The starting design was a 118-residue nanobody directed at an HTH-type FeoC domain-containing transcriptional regulator from Hyphomicrobiales. The structures and binding effects described here all came from computation rather than measurement.

Target sequence, possibly one domain of the protein: MLTLSALKSCLIDRRCASLAELALHFDSSRDAVRQALQQLEAKGSARRKDKSASCRCAGGCGCDEEVWEWCN

Starting nanobody: QVQLQESGGGLVQPGGSLRLSCAASGSTSTPWAMGWYRQVPGKERELVATILDTGRSDFADSARGRFTISRGNAKNTVYLQMNNLKPEDTAVYYCWSRQWSSYYDATWGQGTQVTVSS

Predicted structure:
């Protein structure tokens, strides 16, 4: 079930996950998960990773996934 | 360090099938997520399929209903079964994985060519 506390716990455990992975994990729409992530971001608990940072992956660029990470 | 090895690509006629495999090595941890992207030259990579360590999976609209994804018993191998292939599926297919450790970015394989032509 998608709640702010469950999403926070998931990010703490994983450190970093894409919106698609989180939506699949919580069996929720991407929009619902993004809204919850934005609430955590407003509290300083999560942030969206820069797309250019995602393009630094070894073996290729072009990751268009929205990636979020836990902040302390 | 995790390394990914893809296999199973090749040339196939329209309507045919291929099964791609990808094995992760260099770590004893089960990746939290694995999946496949594909890339047509000159275009950005397109996410094709994702599967979590729980077995839950999803697909891009272009693949839904024709492709299936599964993980092996040890959950460090991922398979993509591609059925009813179309010329539009021609691309380099990349395996990727996201670990539980301090790695924030996905690890990618070298890619395997899939060509669908009559």
């Amino acid at each position: 079930m998608l709640t702010l506390s469950a999403l926070k716990s998931c990010l703490i455990d994983r450190r970093c996950a894409s919106l698609a992975e989180l939506a699949l994990h919580f069996d929720s729409s991407r929009d619902a998960v993004r809204q919850a992530l934005q609430q955590l971001e407003a509290k300083g608990s999560a942030r969206r990773k820069d797309k250019s940072a995602s393009c630094r992956c070894a073996g290729g660029c072009g990751c268009d996934e929205e990636v979020w990470e836990w902040c302390n | 360090q995790v390394q990914l090895q893809e296999s199973g690509g090749g040339l196939v006629q329209p309507g045919g099938s291929l099964r791609l495999s990808c094995a992760a090595s260099g770590s004893t941890s089960t990746p939290w997520a694995m999946g496949w992207y594909r890339q047509v030259p000159g275009k950005e990579r397109e996410l094709v399929a994702t599967i979590l360590d729980t077995g839950r999976s999803d697909f891009a609209d272009s693949a839904r209903g024709r492709f299936t994804i599964s993980r092996g018993n040890a959950k460090n191998t991922v398979y993509l079964q591609m059925n009813n292939l179309k010329p539009e599926d021609t691309a380099v297919y990349y395996c990727w994985s996201r670990q539980w450790s301090s790695y924030y970015d996905a690890t990618w394989g070298q890619g395997t060519q899939v060509t669908v032509s009559s």

Numbering ran sequentially along each chain, without an antibody scheme. The nanobody sat mainly against the target helix bearing Glu21, Leu24 and His25. Its Trp32 and Ala33 (CDR1) and Trp96 and Arg98 (CDR3) gathered around Glu21, while Thr50, Leu52, Arg56 and Asp58 (CDR2) met Leu24. Further along CDR3, Trp100 lay against target Asp13 and Arg14, and Asp105 paired with target Lys49.

The first design combined the replacements R56P and D105E, which in the prediction seemed not to matter for binding. Pro56 still rested on target Leu24 but lacked the arginine's hydrogen bond to the His25 backbone, and the longer Glu105 preserved the salt bridge to Lys49. The starting nanobody remained the working design.

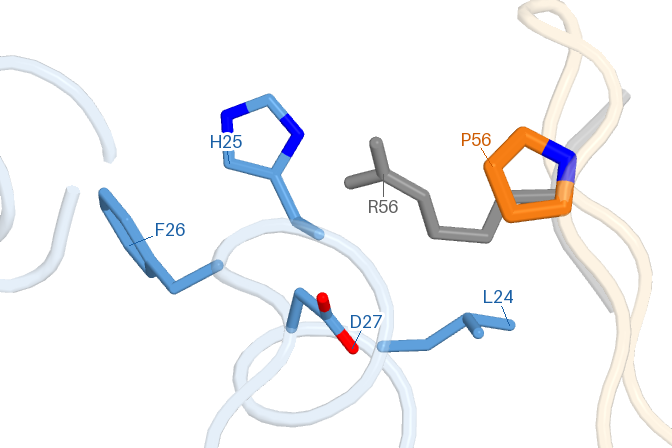
R56P beside target Leu24, His25, Phe26 and Asp27, with the old side chain in gray, the new one in orange and target residues in blue. These views use one predicted model apiece and draw its polar contacts as dashes; the text counts only contacts that most of the models share.

With R98H and S101T included in CDR3, the binder was predicted to outbind the working design. Arg98 had formed a salt bridge with target Glu21. His98 instead hydrogen-bonded to Glu21 and the Cys16 backbone and packed against Ala17, suggesting that a compact polar ring fitted this spot better. Thr101 grazed target Arg14 and Arg15, where serine had made no lasting contact. The nanobody shifted, bringing Arg56 against target Asp27, while Trp32 lost its hydrogen bond to Glu21 and Trp108 left Cys63. This design could not apportion the gain, and both replacements were carried forward.

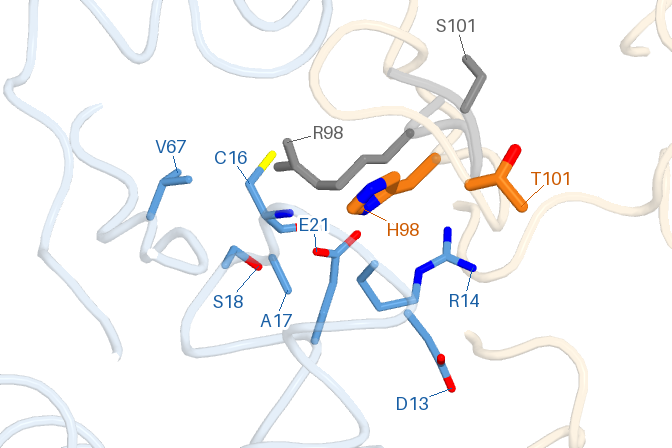
R98H and S101T among target residues including Arg14, Cys16, Ala17 and Glu21.

Computed affinity following S102D turned out about unchanged. Neither serine nor aspartate at this CDR3 position held a contact with the target, so the added charge probably had little to act on. Binder Tyr104 picked up a contact with target Val67, but the replacement was not kept.

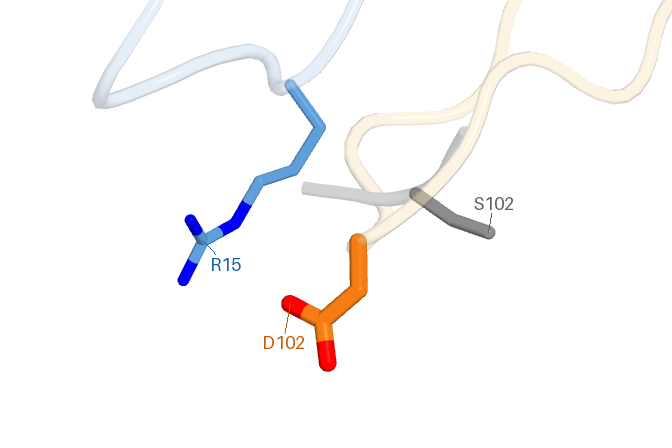
S102D shown with target Arg15.

The predicted verdict on L52R with T107V was greatly reduced binding. Leu52 had packed against target Leu24 and His25, whereas Thr107 in CDR3 had only brushed Ala58. The variant could not be placed reliably, leaving its contacts unknown. A long, charged side chain at a hydrophobic contact was the likelier cause, though the replacements were not separated. Both were dropped.

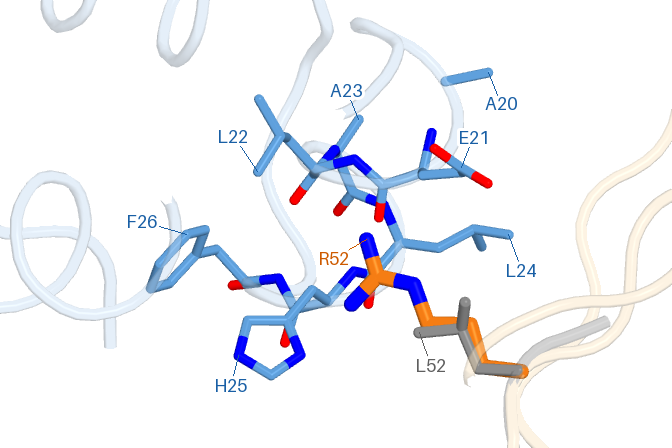
L52R overlaid on the earlier design's pose, with target residues Ala20 through Phe26.

Q99G, in CDR3, appeared to leave modelled affinity higher. Glutamine and glycine alike barely reached target Arg14, and the differences lay elsewhere: binder Trp32 gained a hydrogen bond to target His25, Tyr104 settled against Arg15, and Trp100 came away from Arg14. Glycine permits backbone angles that other residues disfavor, which may have let the loop seat its neighbors better. Q99G joined the working design.

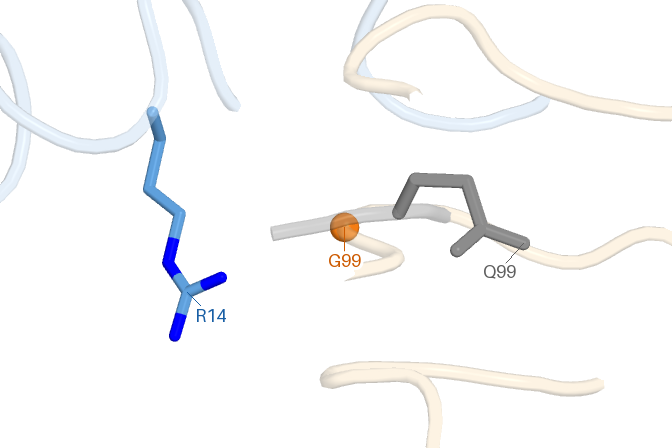
Q99G next to target Arg14.

A33R seemed, by prediction, to hurt binding badly. The small Ala33 in CDR1 had lain directly against target Glu21, and with arginine no dependable pose emerged. Although an opposite charge was close by, there was probably too little room for so large a side chain. Alanine was retained.

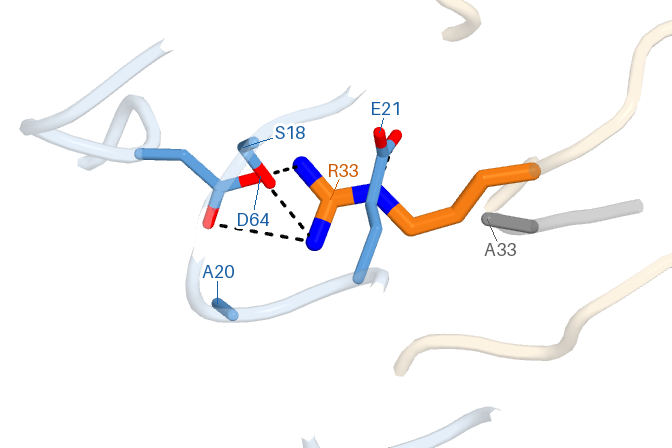
A33R with target Ser18, Ala20, Glu21 and Asp64.

Carrying H98R and G99L, the binder was expected to fall far short of the working design. Arg98 regained its salt bridge with target Glu21 but sat near the like charge of Arg14, which Leu99 only skimmed. The pose moved, and although binder Trp100 gained contacts with target Asp13 and Arg14, Trp32 lost its contact with Cys10 and its hydrogen bond to His25, and Ala33 left Glu21. Repulsion and the loosening of CDR1 may both have contributed. Neither replacement was kept.

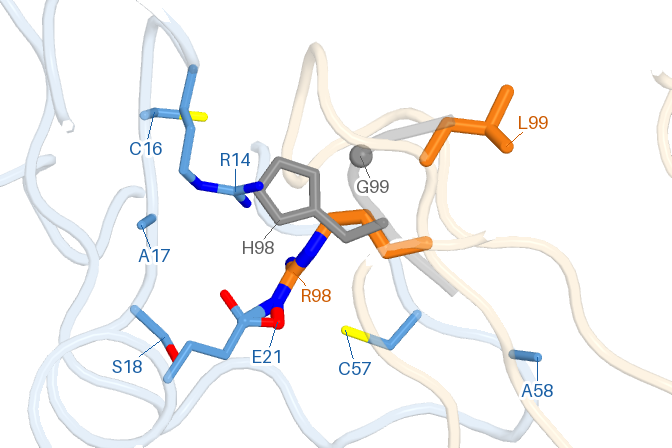
H98R and G99L near target residues including Arg14, Cys16, Ala17 and Glu21.

Predicted affinity after L52F and R56S, both in CDR2, came out much lower. Leu52 had fitted against target Leu24 and His25, while Arg56 had hydrogen-bonded to the backbones of both and touched Asp27. The new design had no trustworthy pose. Phenylalanine may have been too bulky, or serine too short to reach the backbone, but the two effects could not be told apart. The pair was discarded.

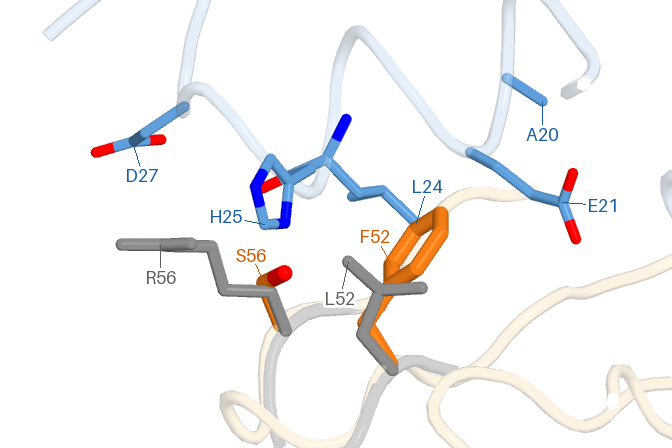
L52F and R56S superimposed on the earlier design's pose, with target Ala20, Glu21, Leu24, His25 and Asp27.

For W32H, the computed verdict was a large loss of binding. Trp32 had spanned target Cys10, Arg14, Ala17, Glu21 and His25, hydrogen-bonding to the last of these. The histidine variant found no convincing placement. Its ring could also form hydrogen bonds, but presumably could not cover the surface that the broad indole had. Tryptophan stayed.

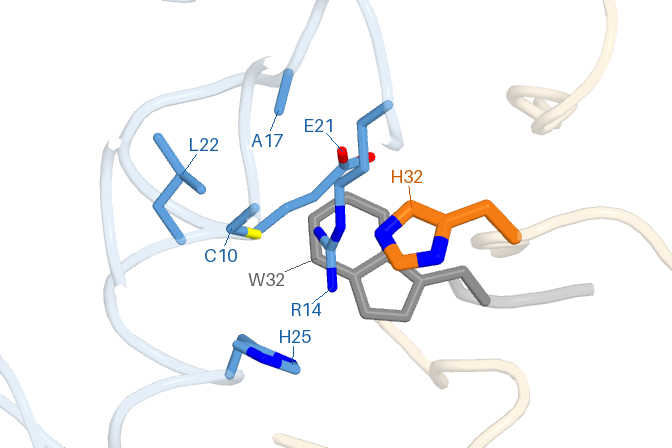
W32H amid target Cys10, Arg14, Ala17, Glu21, Leu22 and His25.

It seemed that G99Y left predicted affinity lower. Gly99 had lightly touched target Arg14, and tyrosine found no steady partner at all. The hydrogen bond from binder Trp32 to target His25 and the packing of binder Tyr104 on Arg15, both of which had arrived with glycine, disappeared. This supported the idea that position 99 acted through loop shape, and glycine was retained.

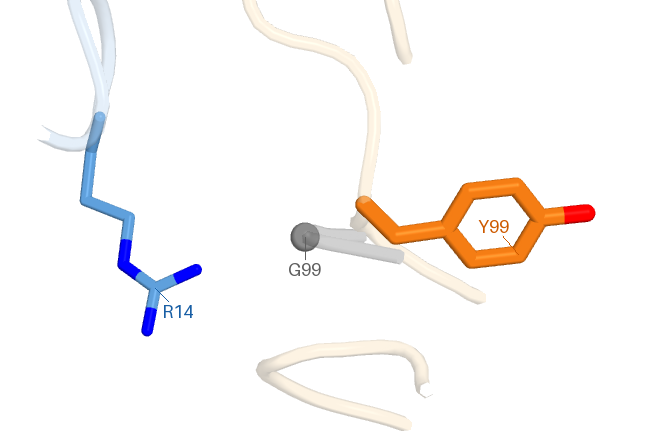
G99Y alongside target Arg14.

In the modelling, D58F seemed to harm binding severely. Asp58 in CDR2 had rested against target Leu24, and the phenylalanine variant gave no reliable pose. An aromatic ring would ordinarily suit a leucine neighbor, so that contact did not explain the result. The replacement was set aside.

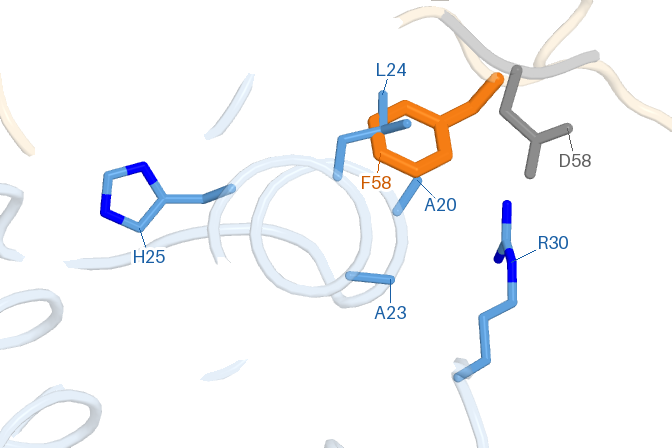
D58F laid over the earlier design's pose, with target Ala20, Ala23, Leu24, His25 and Arg30.

With H98R alone, the binder was predicted to underperform the working design by a wide margin. Arginine exchanged histidine's hydrogen bond to target Glu21 for a salt bridge and gave up the packing on Ala17. Binder Trp32 lost its Cys10 contact and His25 hydrogen bond, and Arg56 lost its bond to the Leu24 backbone. This isolated the value of His98, which stayed: its fit apparently counted for more than a full charge pair with Glu21.

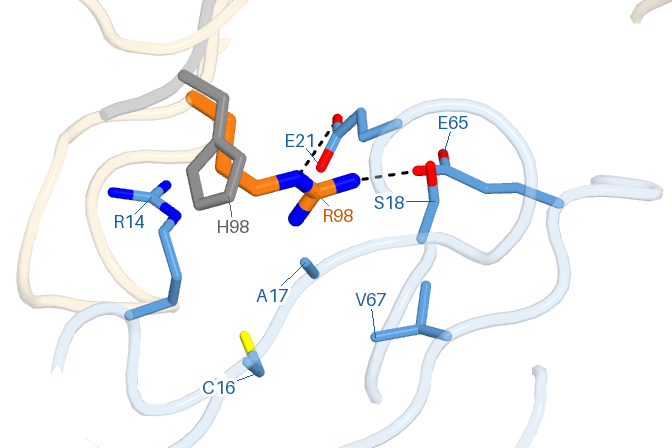
H98R with target residues including Arg14, Cys16, Ala17 and Glu21.

Modelled affinity following H98R with G99P turned out far lower. Arg98 bonded to target Glu21 and the Cys16 backbone but lay close to the positive Arg14, which Pro99 scarcely met. In a shifted pose, binder Asp58 paired with target Arg30, Trp100 reached Arg14 and Tyr103 reached Cys16. These gains evidently did not offset Trp32 losing Cys10 and its His25 hydrogen bond, and Ala33 leaving Glu21. Since H98R had been so costly alone, proline's share was unclear. Neither was adopted.

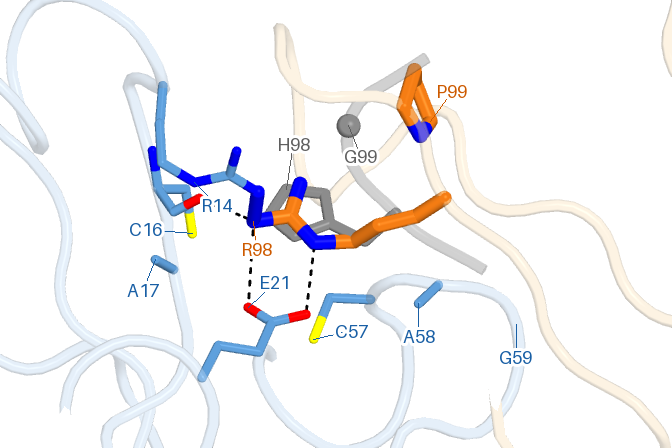
H98R and G99P beside target residues including Arg14, Cys16, Ala17 and Glu21.

The verdict on S57N with D58F was sharply reduced predicted binding. Asn57, like serine, hardly touched target Leu24, while Phe58 kept the aspartate's contact with Leu24 and added Ala20. Elsewhere, binder Ala33 left target Glu21, Thr50 left Leu24, and framework Glu44 lost a salt bridge with Lys51. The ring may have made its own contacts at the expense of others, consistent with the poor showing of D58F alone. The working design was unchanged.

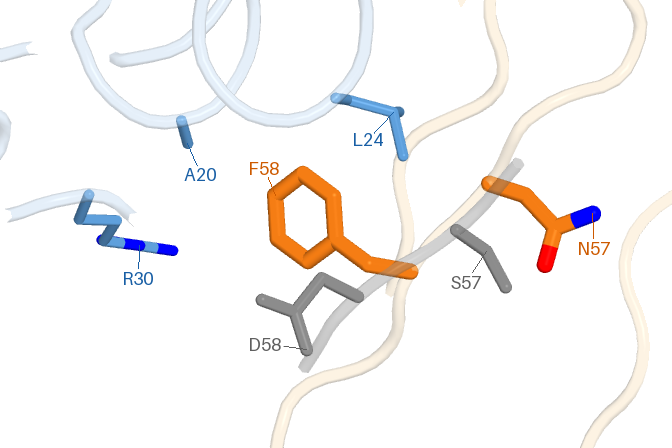
S57N and D58F with target Ala20, Leu24 and Arg30.

L52S appeared to leave computed affinity much lower. Serine removed most of the side chain that had lain against target Leu24 and His25, and no credible pose was found. Together with the arginine and phenylalanine designs, this suggested that position 52 needed both the hydrophobicity and the shape of leucine, which was kept.

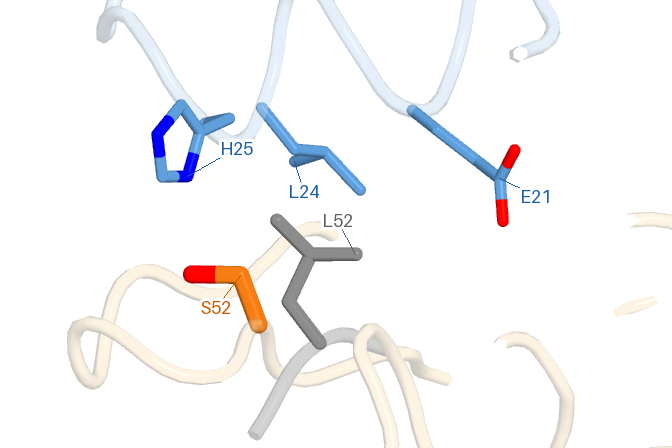
L52S near target Glu21, Leu24 and His25.

T50H, in CDR2, seemed in the prediction to help binding. Threonine had packed only on target Leu24, whereas histidine also reached Ala20 and Glu21, plausibly filling more space along the helix. The gain came even though binder Ala33 lost its contact with Glu21 and Glu44 drew near the like charge of target Asp64. T50H was carried forward.

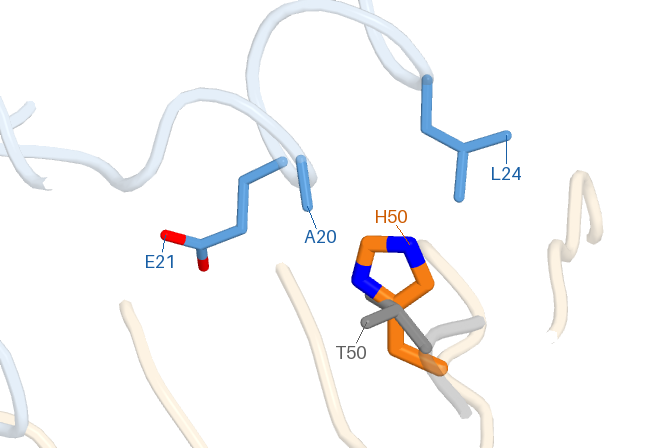
T50H with target Ala20, Glu21 and Leu24.

The best design overall carried T50H, R98H, Q99G and S101T. It was predicted to bind far better than the start, with moderate confidence in the modelled interface.

Final nanobody: QVQLQESGGGLVQPGGSLRLSCAASGSTSTPWAMGWYRQVPGKERELVAHILDTGRSDFADSARGRFTISRGNAKNTVYLQMNNLKPEDTAVYYCWSHGWTSYYDATWGQGTQVTVSS

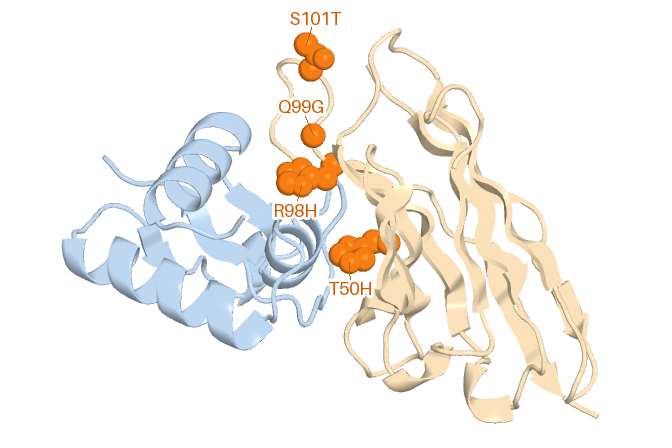
The whole final complex, with the target in pale blue, the binder in pale orange and the side chains that differ from the start as orange spheres.

The predictions favored a binder that fitted closely around target Glu21, Leu24 and His25. On the nanobody, that meant a broad aromatic Trp32, a medium-sized aliphatic Leu52, and compact histidine rings at 50 and 98, the former packing along the helix and the latter hydrogen-bonding to Glu21 and the Cys16 backbone. They also favored glycine at 99, probably for loop shape, and keeping alanine at 33 and aspartate at 58. Framework Tyr37, Glu44 and Arg45 held the target loop from Gly62 to Glu65, though none was varied. S102D and the pairing of R56P with D105E made little predicted difference, and Thr101 was never tested alone. The predictions argued against arginine at 33 or 98 despite the nearby glutamate, histidine at 32, departures from leucine at 52, and bulky aromatics at 58 or 99.